Student: The target is a bacterial NAD(P)H-dependent oxidoreductase subunit E: MSKQFSKEKMDEYEEILTHFPNKKAALLPTLRLVEEEFGYVDTEGCKLVADLLGLSPAYVYGVLTFYTHYNREWHGR

The starting nanobody, numbered sequentially like the target, is: QVQLVESGGGLVQAGGSLRLSCAASGIISNLAYMAWYRQDPGKQRALVARITYGGNPNYDDSVKGRFTISRDNAKNTVHLQMNSLKPEDTAVYYCNALDTEELSKYWGQGTQVTVSS

A model of the two together, with the target as the first chain:
């Protein structure tokens, strides 16, 4: 079952895109929108972001995994 | 560059149907979503429907259940099937697409839809 943004979150996504020069620069901000809408980012969330930005799901997942690794080590004390 | 050309507009009686088409040409592998907007005289363009590259549609409440957006990625086209048309649907309909490489929006020239009572 695929995840979909509400109309409100789609409007936020479109507004966010006006502040970034390209799809890769908008990636983390768009992942944050997924977290806001669904509470976390899972594989279906990565597929949604890949669809929204025209990136491969593997690329999105790789960025998310790298980011989560650094946050976990930083917060893991 | 992306060029958008709309077709399928015209005059139809209330309760009738029209199918709008929009063909995208140029460098189109990077279109994240395509959309239809409409503009009433004296008003700003308003979203009717949008669809992602993966086929995930999103509709304005006023057309939900009556209009269907679809996308043919092999032909680089987006369609709007408009059923159960009402005089209130009379407007100029614009095709819209977002290029993810430059995050630039492209607009077609618009097609007139007129629904007579």
């Amino acid at each position: 079952m695929s995840k979909q943004f509400s109309k409100e979150k789609m409007d936020e996504y479109e507004e966010i895109l006006t502040h970034f020069p390209n799809k890769k620069a908008a990636l983390l901000p768009t992942l944050r929108l997924v977290e806001e809408e669904f509470g976390y980012v899972d594989t279906e969330g990565c597929k949604l972001v890949a669809d929204l930005l025209g990136l491969s799901p593997a690329y999105v997942y790789g960025v998310l995994t790298f980011y989560t690794h650094y946050n976990r080590e930083w917060h893991g004390r | 560059q992306v060029q958008l050309v709309e077709s399928g507009g015209g005059l139809v009686q209330a309760g009738g149907s029209l199918r709008l088409s929009c063909a995208a040409s140029g460098i189109i592998s990077n279109l994240a979503y395509m959309a239809w907007y409409r503009q009433d005289p004296g008003k700003q363009r308003a979203l009717v429907a949008r669809i992602t590259y993966g086929g995930n549609p999103n509709y304005d409440d006023s057309v939900k259940g009556r209009f269907t957006i679809s996308r043919d990625n092999a032909k680089n086209t987006v369609h709007l099937q408009m059923n159960s048309l009402k005089p209130e649907d009379t407007a100029v309909y614009y095709c819209n697409a977002l290029d993810t490489e430059e995050l630039s929006k492209y607009w077609g020239q618009g097609t007139q839809v007129t629904v007579s009572s």

Tutor: Every structure and effect here comes from comparing computed predictions, not from measurement.

Student: Is my colleague right that the first step, Y33→N + T100→V + K105→R, weakens predicted binding?

Tutor: No, predicted binding is far stronger, and this becomes the parent sequence. The starting nanobody has no reliable placement on the target. Now N33 in CDR1 hydrogen-bonds to target E14, and R105 in CDR3 forms a salt bridge with the same carboxylate. V100, also in CDR3, rests against target K23 and L53 and makes a backbone-to-backbone hydrogen bond with K23. All three make contacts, so none can take sole credit.

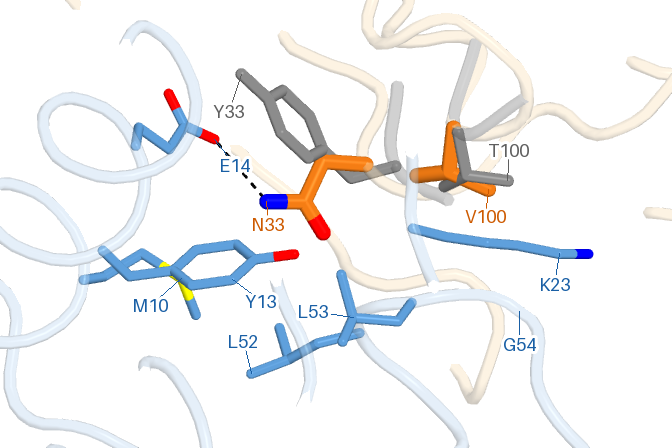
T100→V and Y33→N near target E14, K23 and L53, with old side chains gray, new ones orange and target residues blue. Each close-up shows one of several predicted models, with close polar atoms joined by dashes; the description keeps to bonds found in a majority of the models.

Student: Does N33→Y + N58→I + E101→Y outperform the parent sequence?

Tutor: No, it is predicted to do far worse, with no dependable pose. In the parent, N33 bonds to target E14, N58 in CDR2 lies against target K7, and E101 in CDR3 pairs with target K23. Tyrosine at 101 cannot supply that negative charge, and at 33 it may be too bulky.

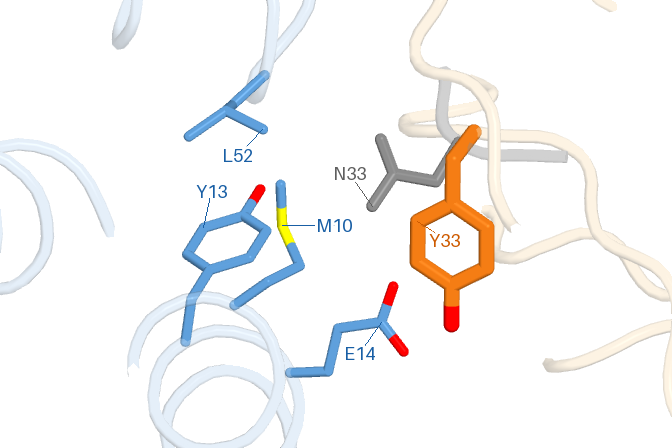
N33→Y overlaid on the parent's pose, near target M10, Y13 and E14.

Student: What is the net effect of Y53→N + P57→Y + L103→V?

Tutor: A predicted loss. CDR2 positions 53 and 57 only graze target D51 and Q4, before and after. In CDR3, L103 covers target L17, F20, P21 and N22, whereas the shorter valine reaches only L17. Binder N33 trades target E14 for Y13 and T52 gains contact with target L52, but R50 stops packing against target E14 and V100 loses its backbone bond. The reduced nonpolar coverage may contribute.

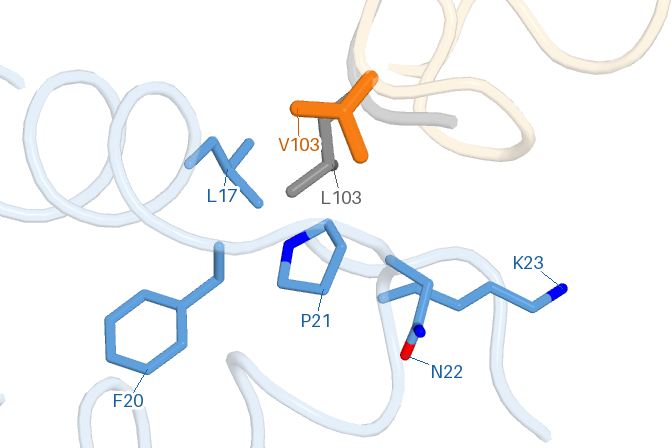
L103→V beside target L17, F20, P21 and N22.

Student: How would you characterise N30→S + G54→N + Y59→L?

Tutor: Severely impaired predicted binding, with no settled placement. N30 in CDR1 and Y59 in CDR2 merely brush target K23 and K7. G54 in CDR2 hydrogen-bonds through its backbone to target D51, and may need glycine's small size or flexibility to do so.

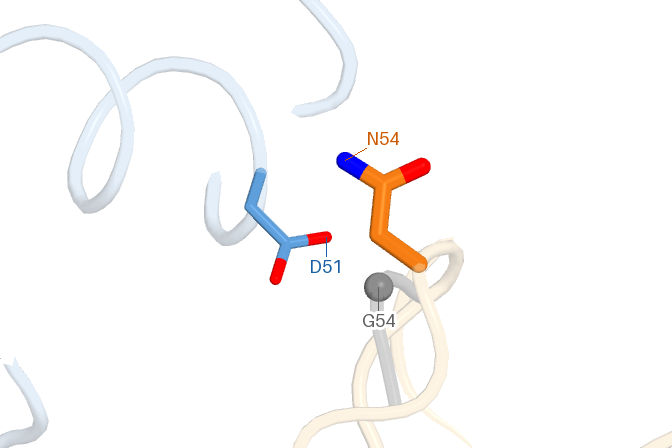
G54→N beside target D51.

Student: My colleague expects R50→Y + L103→D + R105→K to bind more poorly. Do you agree?

Tutor: Yes, far more poorly in the prediction, which finds no convincing pose. R50 in CDR2 forms salt bridges with target D11 and E14 and packs against M10 and E14, despite the like charge of target K7 nearby. Tyrosine gives up those bridges. Aspartate at 103 brings charge to a largely nonpolar patch, and lysine at 105 replaces another arginine paired with target E14.

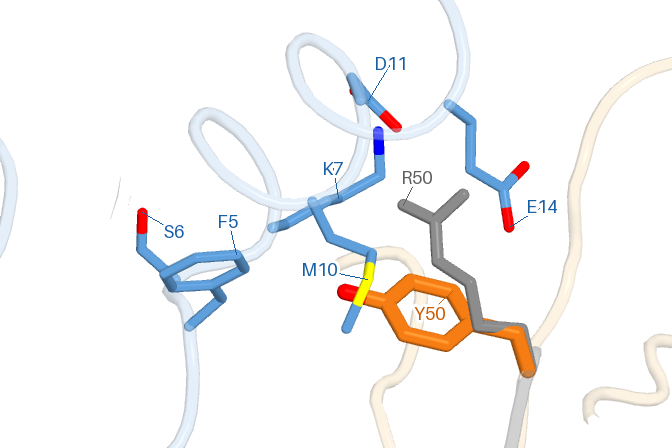
R50→Y overlaid on the parent's pose, near target K7, M10, D11 and E14.

Student: Is it correct that L98→R beats the parent sequence?

Tutor: No, it is predicted to fall far short, and the pose becomes uncertain. L98 in CDR3 sits against target L17. This lone substitution suggests that a long, charged side chain suits that leucine-to-leucine contact badly, even with acidic target E14 close by.

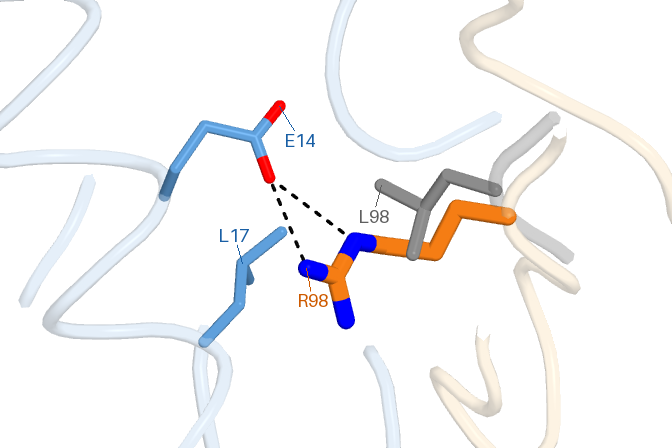
L98→R near target E14 and L17.

Student: What does V100→E + E101→D + L103→I do overall?

Tutor: It brings a large predicted loss and leaves no reliable complex. Glutamate puts a charge where V100 meets target K23 and L53. Aspartate shortens the side chain bridging to target K23, and isoleucine reshapes the one covering target L17, F20, P21 and N22. The new charge is a plausible cause, but it is not tested alone.

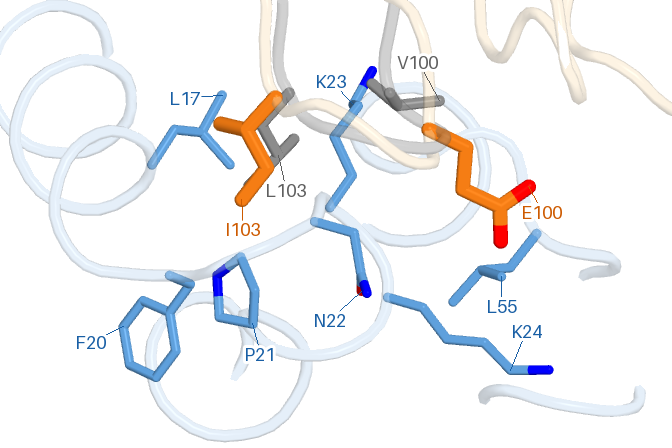
L103→I and V100→E near target L17, F20, P21, N22 and K23.

Student: Characterise the outcome of R50→K + Y53→F + G54→K.

Tutor: Predicted binding is badly impaired, with no clear docking position. Lysine keeps the charge at 50 but lacks arginine's broad guanidinium group, which may help it span target D11 and E14. Y53 hardly meets target D51, but G54 bonds to it, and losing that glycine could equally be responsible.

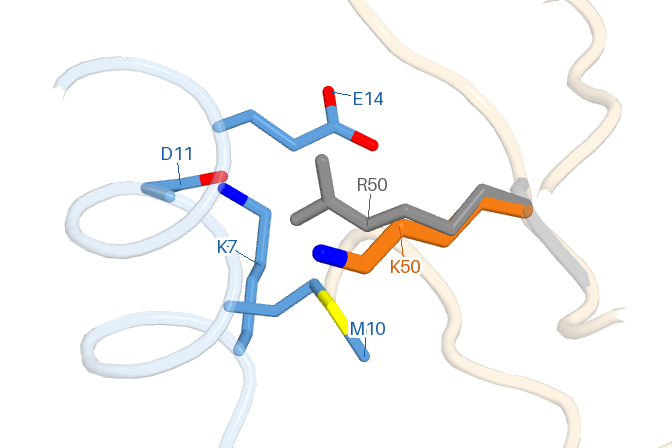
R50→K overlaid on the parent's pose, near target K7, D11 and E14.

Student: Is T52→L + Y53→Q + E101→D a weaker binder, as my colleague thinks?

Tutor: Yes, it is predicted to be weaker. In CDR2, T52 hydrogen-bonds to target D51, while leucine, lacking a hydroxyl, packs against target L52 instead. Q53 turns a glancing contact into a hydrogen bond with the target D51 backbone, and D101 keeps the bridge to target K23. However, V100 loses both its packing and its backbone bond with target K23, and R50 its packing on target E14. The new contacts apparently fail to compensate.

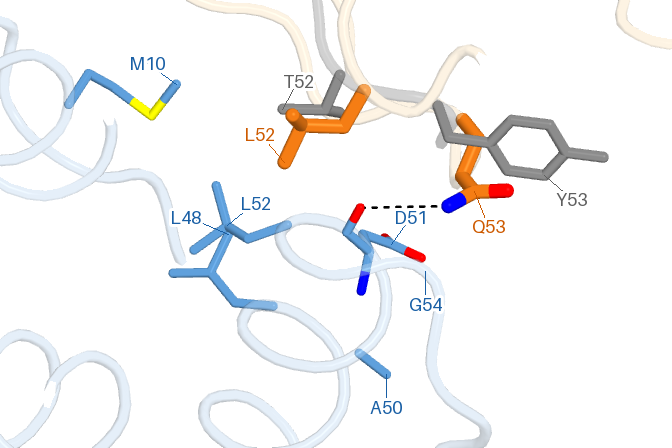
T52→L and Y53→Q near target D51 and L52.

Student: Does T52→K + P57→L + R105→K improve on the parent sequence?

Tutor: No, it does far worse in the prediction and has no trustworthy pose. Lysine at 52 might pair with target D51, but it is much longer than the threonine already bonded there. P57 only skims target Q4, though proline may brace the loop, and target E14 again loses its partner R105. These effects cannot be separated.

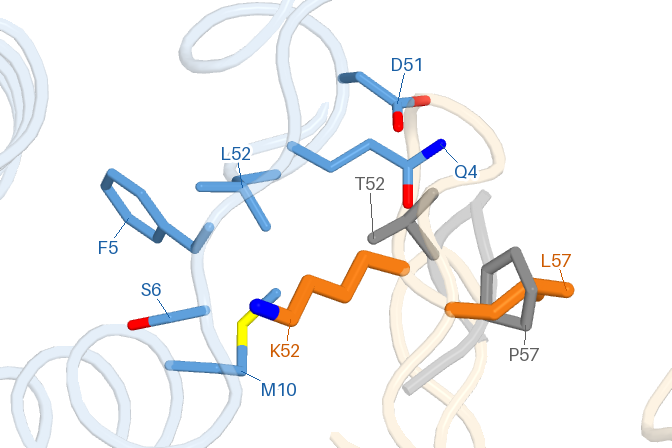
T52→K and P57→L overlaid on the parent's pose, near target Q4, D51 and L52.

Student: What is the net effect of E102→W?

Tutor: A large predicted loss, with the placement now in doubt. E102 in CDR3 has only marginal contact with target P21, so the contacts do not explain this. Tryptophan's bulk or the missing charge may disturb the loop.

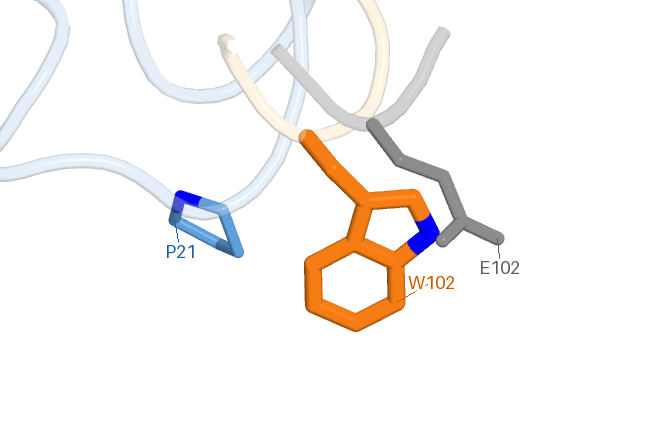
E102→W overlaid on the parent's pose, beside target P21.

Student: How do you describe the outcome of N30→Y + E101→M + R105→P?

Tutor: Greatly impaired predicted binding, without a credible pose. N30 is peripheral, but the other substitutions remove two salt bridges, from E101 to target K23 and from R105 to target E14. Proline may also distort the CDR3 backbone.

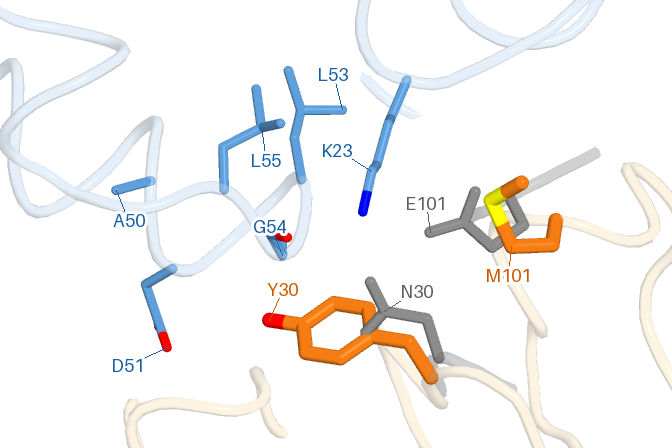
E101→M and N30→Y overlaid on the parent's pose, near target K23, D51 and L53.

Student: My colleague thinks R50→S binds more poorly. What is your opinion?

Tutor: The prediction agrees, by a wide margin, and offers no firm placement. Serine is neutral and too short to replace the bridges to target D11 and E14 or the packing against M10. This isolates position 50, and suggests those contacts outweigh any repulsion from target K7.

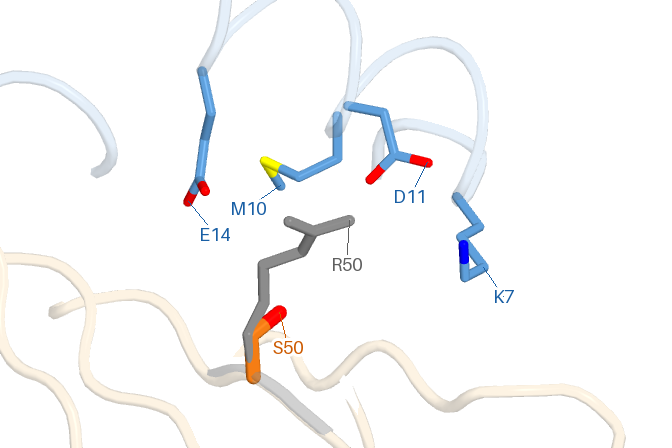
R50→S overlaid on the parent's pose, near target K7, M10, D11 and E14.

Student: Is it correct that Y53→H + G54→F + N56→L outperforms the parent sequence?

Tutor: No, it is predicted to underperform badly, with no definite pose. Y53 makes little contact, while N56 in CDR2 both hydrogen-bonds to and packs against target Q4. Leucine cannot make that bond, and a phenyl ring at 54 may crowd the backbone's approach to target D51.

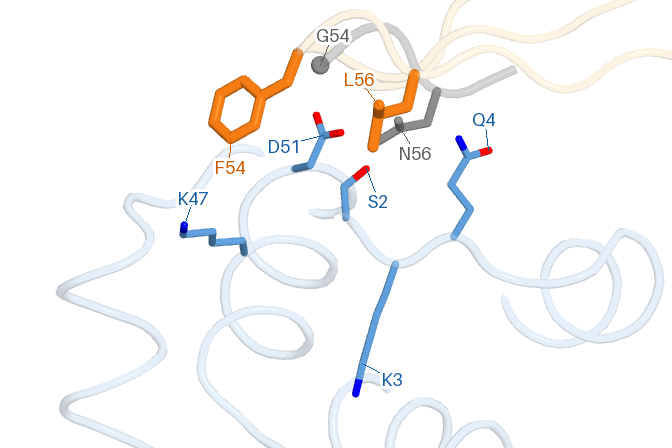
N56→L and G54→F near target Q4 and D51.

Student: What is the overall result of P57→D + E101→Q + R105→K?

Tutor: A steep predicted loss, and the pose is unresolved. Glutamine has nearly glutamate's shape but no charge for target K23. The nanobody also gives up P57, at the edge of target Q4, and the arginine facing target E14, so the lost charge is only one candidate.

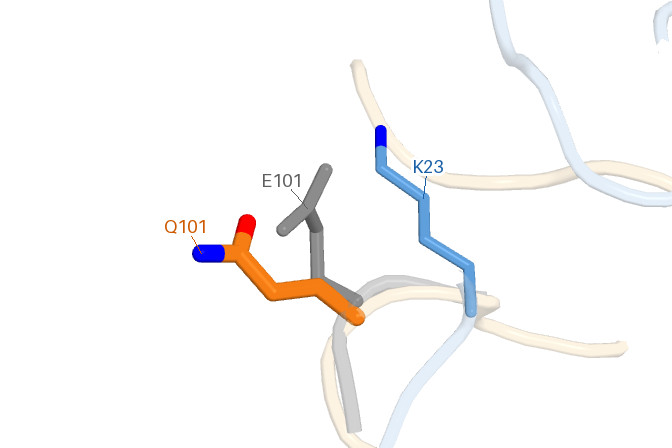
E101→Q overlaid on the parent's pose, beside target K23.

Student: Characterise N30→Q + A32→W + E101→L.

Tutor: Predicted binding is heavily impaired, with no consistent placement. Leucine removes the bridge to target K23, which N30 only brushes. A32 in CDR1 lightly meets target D51 and L52, and there may be no room for tryptophan.

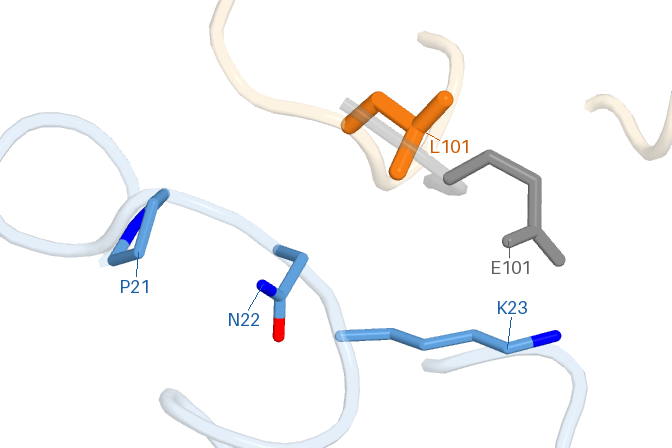
E101→L overlaid on the parent's pose, near target P21, N22 and K23.

Student: Does N56→F bind more poorly, as my colleague suspects?

Tutor: No, it is predicted to bind far more strongly, and it becomes the parent sequence. Phenylalanine gives up the hydrogen bond to target Q4 but still packs against it. A broad, flat ring may cover the glutamine better than asparagine does, and an exposed hydrogen bond is often worth little because water competes for it. The gain belongs to this one substitution, though the contacts alone do not explain its size.

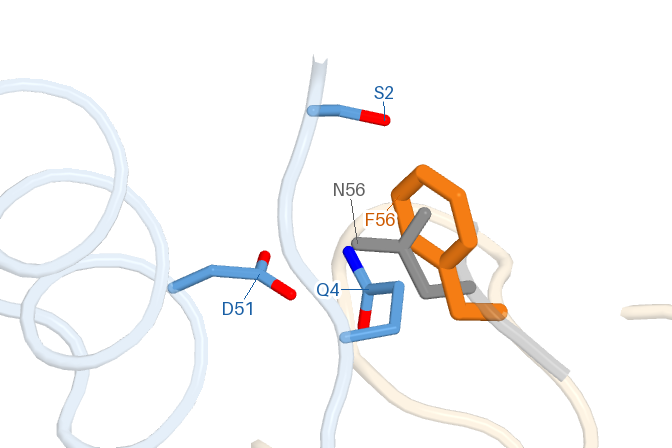
N56→F near target S2, Q4 and D51.

Student: Does N33→K + R50→Y + F56→L outperform this parent sequence?

Tutor: No, it is predicted to be far worse, lacking any secure pose. It replaces the asparagine bonded to target E14, the arginine bridging to target D11 and the ring against target Q4. Lysine at 33 offers a positive charge near the acidic residues, but that does not rescue the combination.

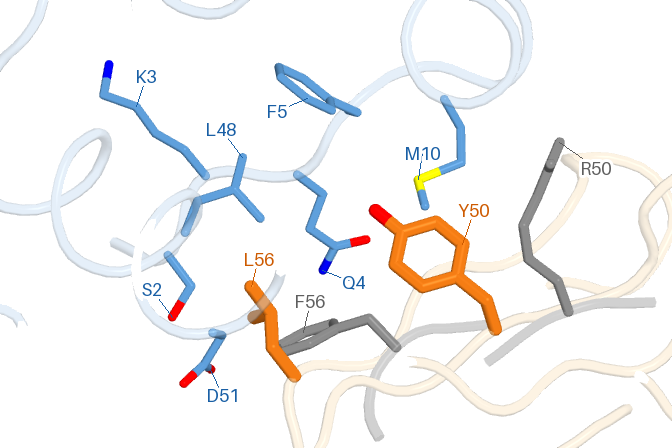
R50→Y and F56→L near target Q4, F5 and M10.

Student: What is the net effect of N58→Q + L103→I + S104→K?

Tutor: A predicted gain, and all three are kept. N58 only packs against target K7, whereas the longer glutamine also reaches M10 and hydrogen-bonds to the backbone of target F5 and S6. Target K7 gains further partners: R50 bonds to its backbone, the Y59 backbone bonds to it, and framework D61 forms a salt bridge. I103 keeps target L17, P21 and N22 but loses F20, and CDR3 position 104 has no steady contact either way. Q58 seems the likeliest contributor, although it is not isolated.

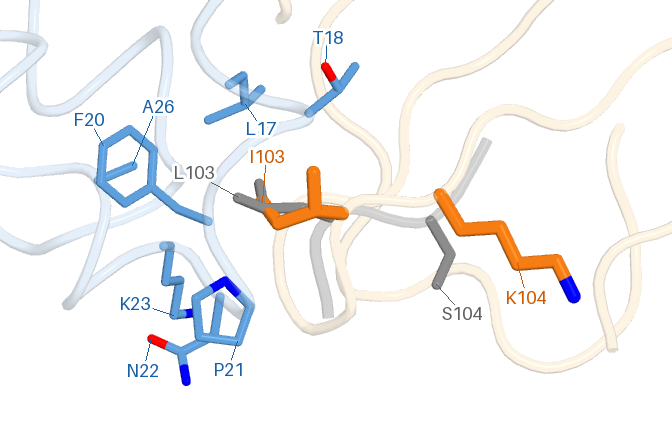
L103→I and S104→K near target L17, F20, P21 and N22.

Student: Which design is best overall?

Tutor: The one carrying Y33→N + N56→F + N58→Q + T100→V + L103→I + S104→K + K105→R. It is predicted to bind far better than the start, with a confidently modelled interface.

Its sequence is: QVQLVESGGGLVQAGGSLRLSCAASGIISNLANMAWYRQDPGKQRALVARITYGGFPQYDDSVKGRFTISRDNAKNTVHLQMNSLKPEDTAVYYCNALDVEEIKRYWGQGTQVTVSS

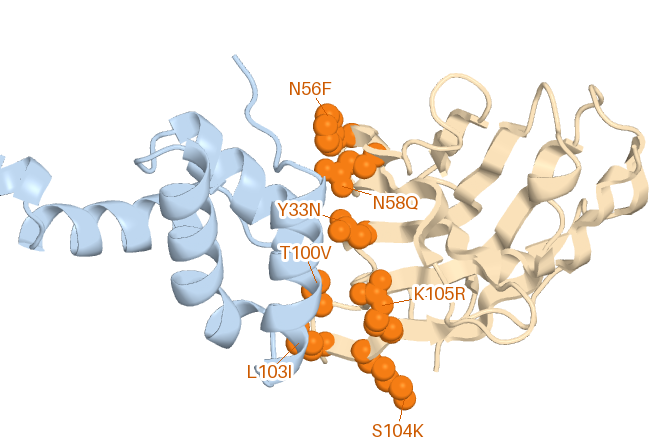
The final complex, with the target pale blue, the binder pale orange and side chains that differ from the start as orange spheres.

Student: What does this target want from a binder?

Tutor: The predictions favor complementary charges: arginines at 50 and 105 for the target's acidic D11 and E14, supported by N33, and acidic side chains at 101 and 61 for target K23 and K7. They favor aliphatic packing from CDR3, with leucine at 98 and leucine or isoleucine at 103 around target L17, and valine at 100 against target K23 and L53. In CDR2, they favor an aromatic ring at 56 against target Q4, glutamine at 58 reaching the target backbone, and small T52 and G54 bonding to target D51.

The clearest things to avoid, each seen alone, are serine at 50, arginine at 98 and tryptophan at 102. Replacing G54, neutralising E101 or returning to lysine at 105 also accompanies predicted losses every time, but only alongside other substitutions, so those warnings are less certain.